# Substitutions in a minibinder against a Lentzea NlpC/P60 family protein

The binder covered a patch of the Lentzea NlpC/P60 family protein where a helix near the N-terminus lay beside strands bearing aromatic and aliphatic side chains. All complexes were modeled, and the binding outcomes were predicted from them rather than measured.

Target: MTTARAAGRLIRRSEIMERACSWLRDSVPYSQKRFHQNEHGIYRADCSGFVSMAWGLPGKPDDRHGGFDTPGLATVSGLIPAHELRPGDVVIRADGTNLTRHVVIFASWAEEPGRYWAYEQAGGYSTRLRALAYPYEAEAELYVPRRYLSVLDEA

Starting design, 67 residues: NLEELRVAKAQLKIMFQVFKDSGNKKAANLALSEADKAVKKGKGPSLEKAKKEIEAVMKEFREAVAQ

Folding the sequences together gives this model.
Amino acid sequence: MTTARAAGRLIRRSEIMERACSWLRDSVPYSQKRFHQNEHGIYRADCSGFVSMAWGLPGKPDDRHGGFDTPGLATVSGLIPAHELRPGDVVIRADGTNLTRHVVIFASWAEEPGRYWAYEQAGGYSTRLRALAYPYEAEAELYVPRRYLSVLDEA
Amino acid sequence: NLEELRVAKAQLKIMFQVFKDSGNKKAANLALSEADKAVKKGKGPSLEKAKKEIEAVMKEFREAVAQ
Repeated sequence: MTTARAAGRLIRRSEIMERACSWLRDSVPYSQKRFHQNEHGIYRADCSGFVSMAWGLPGKPDDRHGGFDTPGLATVSGLIPAHELRPGDVVIRADGTNLTRHVVIFASWAEEPGRYWAYEQAGGYSTRLRALAYPYEAEAELYVPRRYLSVLDEA
Repeated sequence: NLEELRVAKAQLKIMFQVFKDSGNKKAANLALSEADKAVKKGKGPSLEKAKKEIEAVMKEFREAVAQ
């Protein structure tokens, strides 16, 4: 066990989902260069900044970048089986360039087989909740499900 | 439109599942039932009405969670 666990505080899934909903409420435009500020802090307005905000990882000013990048999110999370996905886990492509990496917050399985609802901060859009083909719409083999290491699972 | 209602319905179901103790179970279930009926009818006024009812319940969830 290393210092990777010190990247953020323990967080309940209900708080993760409330935080994700706050950017949906705010209709935050995607940007790799700009930050969004609300009651949960100041975070970069891209896919990994959104997840950093939802997981409660350090934002500005403590992290001058406004959150982890996508590979950084992989370092503070663990791989899980797809059937164990729960609200607040992510489906993530951590490899590649800043143009090809992506991450979404899993919300629930959809009624349609093979589809799930996700909170997403993606280029060309504001924050949205949409149904996606599992694991993703394109290059699906590159996406894997992960769980933040400091999630408090409520029993 | 229909897609907007489906998104609103999904959001309410997600928040209801995550915030089990927030109250408003009856209002949430009623709004979801009306959304299902509106989807089957497919008429624009019915879809918009159902969407607004869900949004009202969602506002109550957000206010309860903020407390």

The binder's first helix supplied most of the starting interface, with Val7, Ala10, Gln11 and Ile14 on the strands and Val18 and Phe19 against the target's helix. Each mutant was compared with the parent, the best design up to that point.

## V7W/A10F

V7W/A10F was predicted to bind much more weakly. In the parent, both positions rested on target Trp117, and Val7 also met Leu129. The mutant had no reliable pose, perhaps because the aromatic rings crowded this surface.

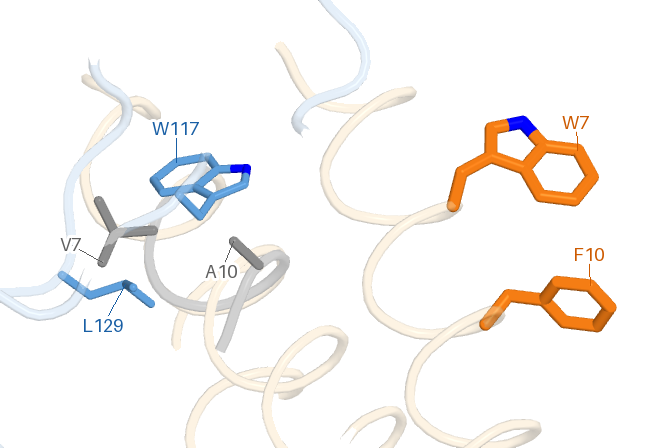
V7W/A10F overlaid on the parent's pose near target Trp117 and Leu129, with old side chains gray, new ones orange and target residues blue. The close-ups each come from a single predicted structure, whose polar contacts are dashed; only those that persist from model to model count as bonds in the text.

## I14L/V18D

Predicted affinity was far lower for I14L/V18D. Ile14 had contacted target Ala107 and Leu129, while Val18 sat against Ser14, Met17 and Pro87. No dependable complex emerged; placing a carboxylate in that largely nonpolar niche was a plausible cost.

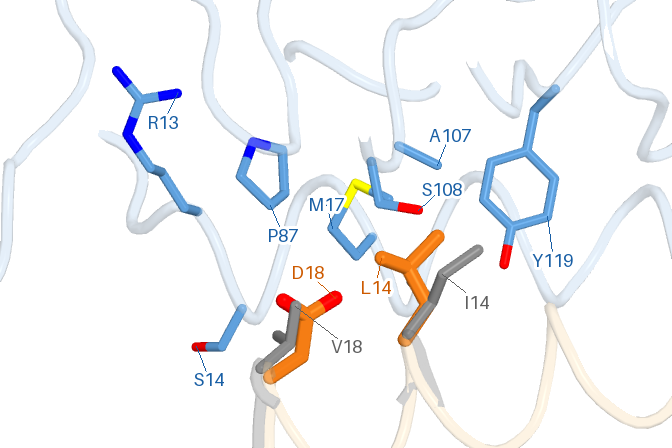
I14L/V18D overlaid on the parent's pose near target Met17, Pro87 and Ala107.

## V7I/R62P

V7I/R62P underperformed badly in silico, and its placement was uncertain. Isoleucine slightly enlarged the side chain facing target Trp117 and Leu129. Arg62 had only grazed target Cys21, but proline there may have disrupted the binder's third helix.

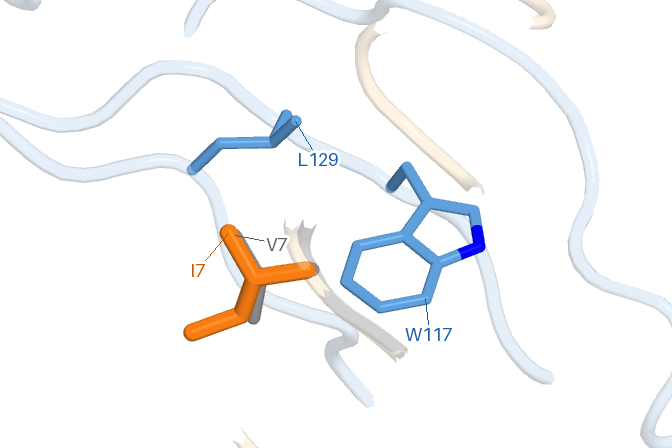
V7I overlaid on the parent's pose beside target Trp117 and Leu129.

## Q11R/I14F

Q11R/I14F was predicted to be very damaging. Gln11 had hydrogen-bonded to target Tyr119 and shared Leu129 with Ile14. Both replacements were bulkier and one was charged, possibly explaining why no convincing pose was found.

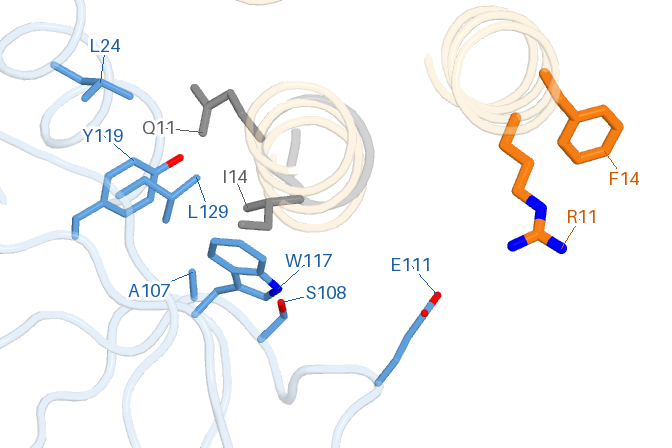
Q11R/I14F overlaid on the parent's pose near target Ala107, Tyr119 and Leu129.

## Q11I/M15I

For Q11I/M15I, predicted affinity fell sharply. Isoleucine could not reproduce Gln11's hydrogen bond to target Tyr119, and Met15 had only brushed Cys21 and Tyr119. Without a trustworthy pose, the cause remained unclear.

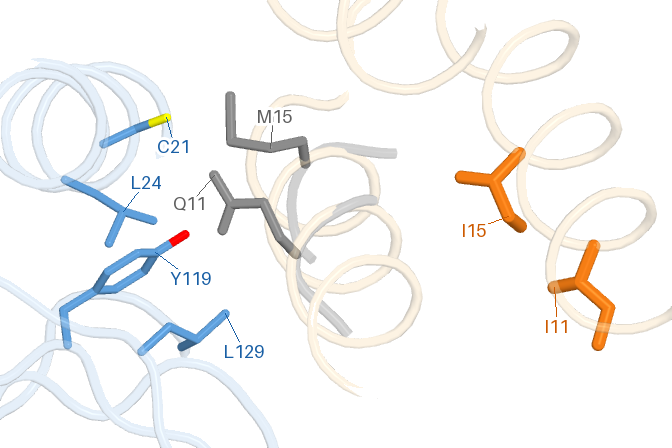
Q11I/M15I overlaid on the parent's pose near target Cys21 and Tyr119.

## Q11N/I14V

Q11N/I14V was predicted to bind far more weakly. Asn11 kept the hydrogen bond to target Tyr119 but no longer packed against it. Val14 reached Ala107 but not Leu129, and binder Val7 left Trp117. The shorter side chains apparently loosened the nonpolar packing.

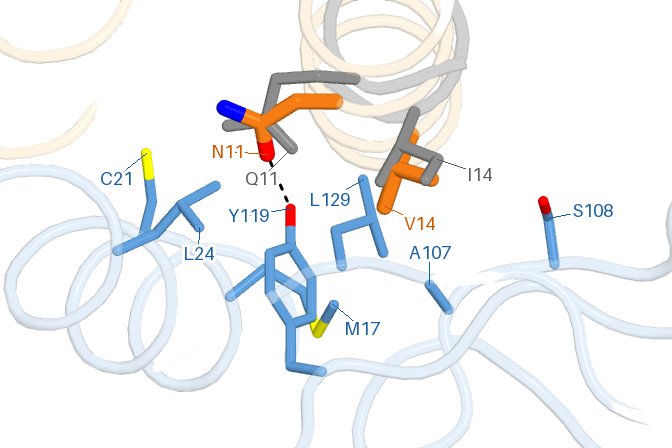
Q11N/I14V near target Ala107, Tyr119 and Leu129.

## Q17V/V18A

Q17V/V18A fell well short of the parent in silico and could not be placed reliably. Gln17 had only skimmed target Ser108, so the likelier cost was alanine underfilling Val18's niche by Ser14, Met17 and Pro87.

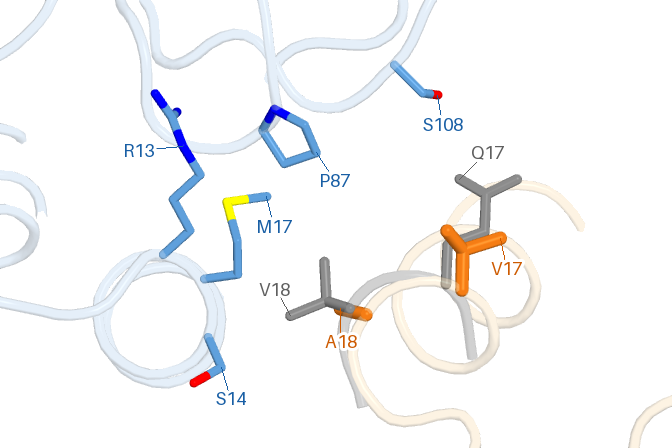
Q17V/V18A overlaid on the parent's pose near target Met17, Pro87 and Ser108.

## S22N/G42A

S22N/G42A was predicted to bind much more tightly and became the parent. Ser22 had made no stable contact, whereas the longer Asn22 leaned on target Ser14 and hydrogen-bonded to Glu18. The pose shifted, and binder Lys13 lost its salt bridge with target Glu111. Position 42, in a loop, had no lasting target contact in either form. The new amide offered an explanation, although neither substitution was tested alone.

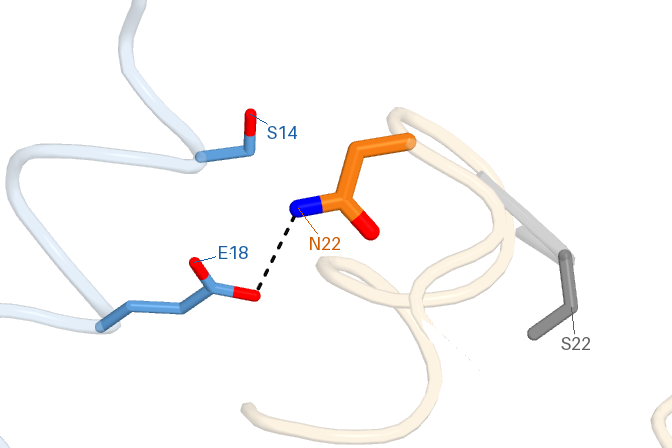
S22N beside target Ser14 and Glu18, with the old binder overlaid on the new pose.

## E3D/V18Y

Predicted affinity was much lower with E3D/V18Y. Position 3 lost a marginal contact with target Trp117. Tyr18 hydrogen-bonded to the backbone of target Arg13 and Ser14, but binder Gln11 parted from Tyr119 and Ile14 from Leu129. The large ring may have levered the helix off the strands.

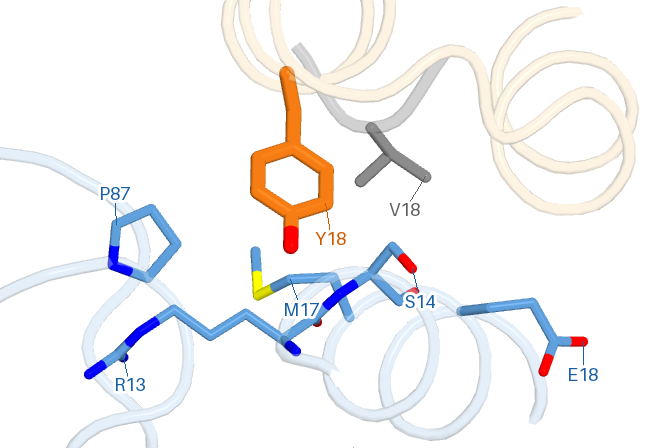
V18Y among target Arg13, Ser14, Met17 and Pro87.

## K9E/E34D

K9E/E34D outperformed the parent in silico and was carried forward. Lys9 had paired with target Glu111, while Glu9 had no steady partner. On the second helix, Asp34 formed a salt bridge with target Arg25 that Glu34 had not made. The shorter acid probably positioned its charge better, though K9E may also have contributed.

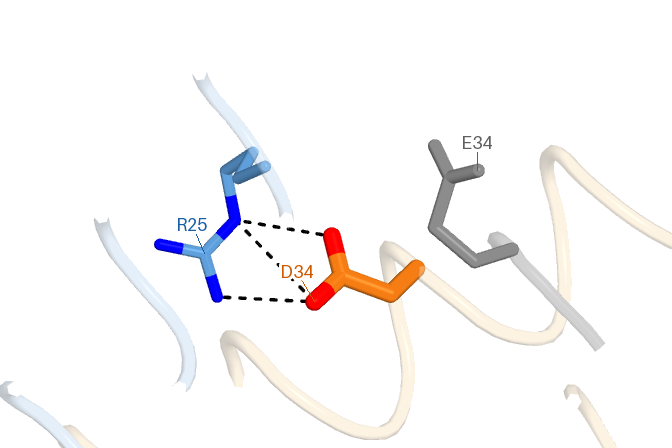
E34D beside target Arg25.

## N22D/L30M

N22D/L30M was predicted to be strongly damaging. Asn22 by then only grazed target Arg13 and Ser14; Asp22 hydrogen-bonded to Ser14's side chain and backbone. Met30 lay against target Glu18, as leucine had. However, binder Ile14 lost Trp117, Val18 lost Met17, and Asp34 lost Arg25, which seemingly outweighed the new bonds.

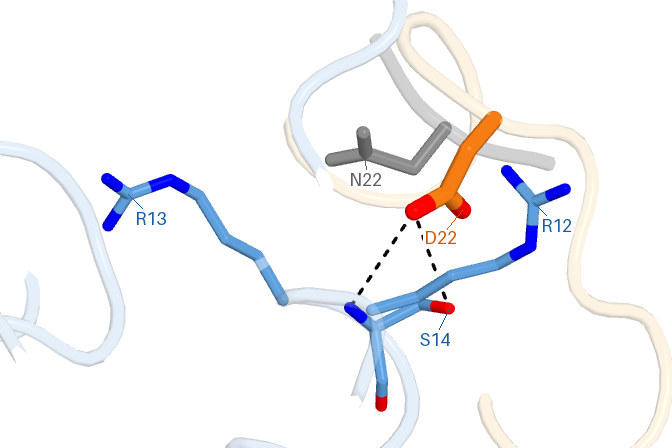
N22D near target Arg12, Arg13 and Ser14.

## I14V/D34N

I14V/D34N was predicted to bind far more weakly, with no credible pose. Valine trimmed the side chain spanning target Ala107, Trp117 and Leu129, and asparagine removed the charge paired with Arg25. Either could have been responsible.

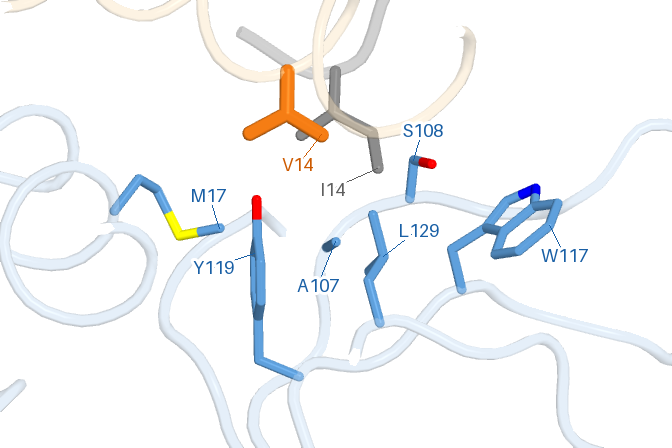
I14V near target Ala107, Trp117 and Leu129.

## Q11L/I14M

In silico, Q11L/I14M underperformed by a wide margin. The binder adopted a different pose, with position 11 moving from target Leu129 to Pro87. Met14 kept isoleucine's partners and added Tyr119, so its contacts did not explain the decline.

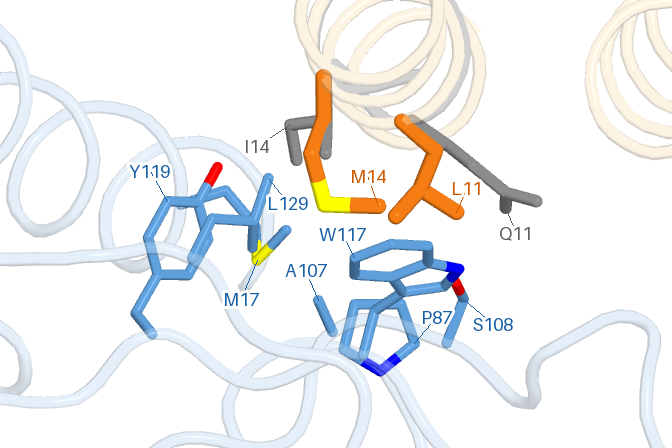
Q11L/I14M near target Pro87, Tyr119 and Leu129, with the old binder overlaid on the new pose.

## Q11L/D34E

Predicted affinity dropped steeply for Q11L/D34E, and the pose was unresolved. Leucine replaced the amide lying against target Leu129. Glutamate kept position 34's charge, but its extra length may have suited Arg25 poorly, consistent with the earlier Glu34 forming no bridge.

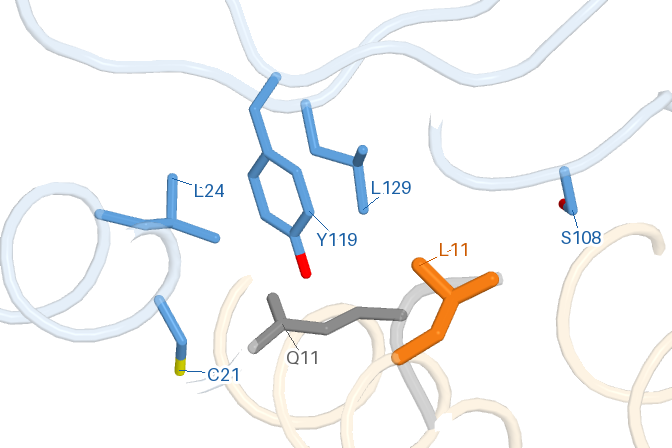
Q11L near target Tyr119 and Leu129.

## I14V/V18L

I14V/V18L was predicted to be highly damaging and gave no reliable complex. It shortened the side chain on target Ala107, Trp117 and Leu129 and lengthened the one on Met17 and Pro87. Both remained hydrophobic, suggesting that shape mattered.

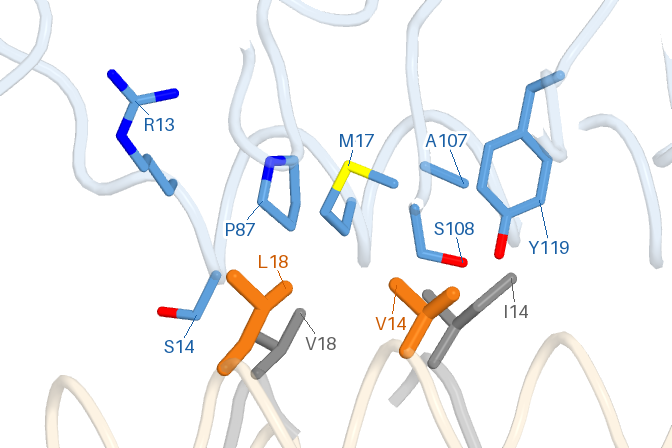
I14V/V18L near target Met17, Pro87 and Ala107.

## V18I/P45A

V18I/P45A was predicted to bind much more weakly. Ile18 kept target Met17 but lost Ser14 and Pro87. Binder Ile14 also left Trp117, Met15 left Met17, and Asn24 lost its hydrogen bond to Ser14. Position 45 had no stable target contact, so the added methyl group was the likelier cause, though an effect on the third helix remained possible.

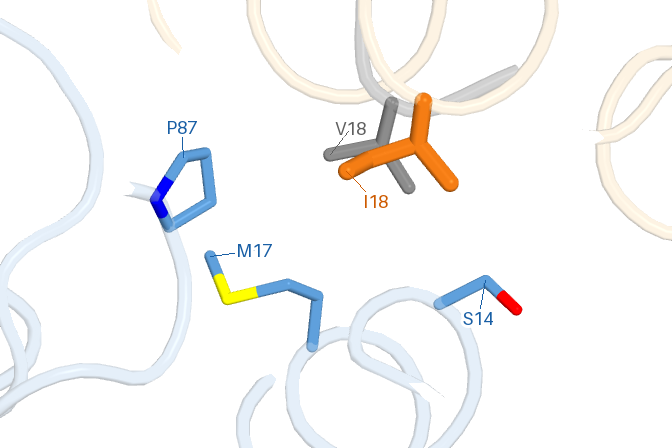
V18I beside target Ser14, Met17 and Pro87.

## What the predictions favored

The best design carried K9E/S22N/E34D/G42A. It had a confidently modeled interface and was predicted to bind much more tightly than the starting design.

Final design: NLEELRVAEAQLKIMFQVFKDNGNKKAANLALSDADKAVKKAKGPSLEKAKKEIEAVMKEFREAVAQ

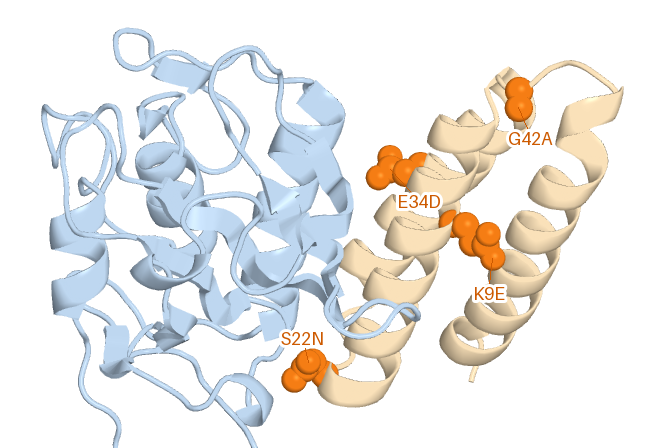
The whole final complex, with the target pale blue, the binder pale orange and side chains differing from the start as orange spheres.

Because substitutions came in pairs, preferences at single positions remained inferences. The predictions favored a closely fitted nonpolar core on the first helix: Ile14 on target Ala107, Trp117 and Leu129, and Val18 on Ser14, Met17 and Pro87. Compact Val7 and Ala10 covered target Leu129 and Trp117, Gln11 lay against Leu129, and Met15 met Met17 and Cys21.

Around that core, they favored a neutral amide at binder position 22 and a short acid at 34, facing target Arg25. Binder Asn24 hydrogen-bonded to target Ser14, while Ala27 and Leu30 rested against Glu18. Salt bridges to target Glu111 appeared dispensable.

The predictions argued against aromatic bulk along the first helix, charge at position 18, and proline within the third helix. Every mutant altering binder Gln11, Ile14 or Val18 had far lower predicted affinity, even when the replacement was conservative.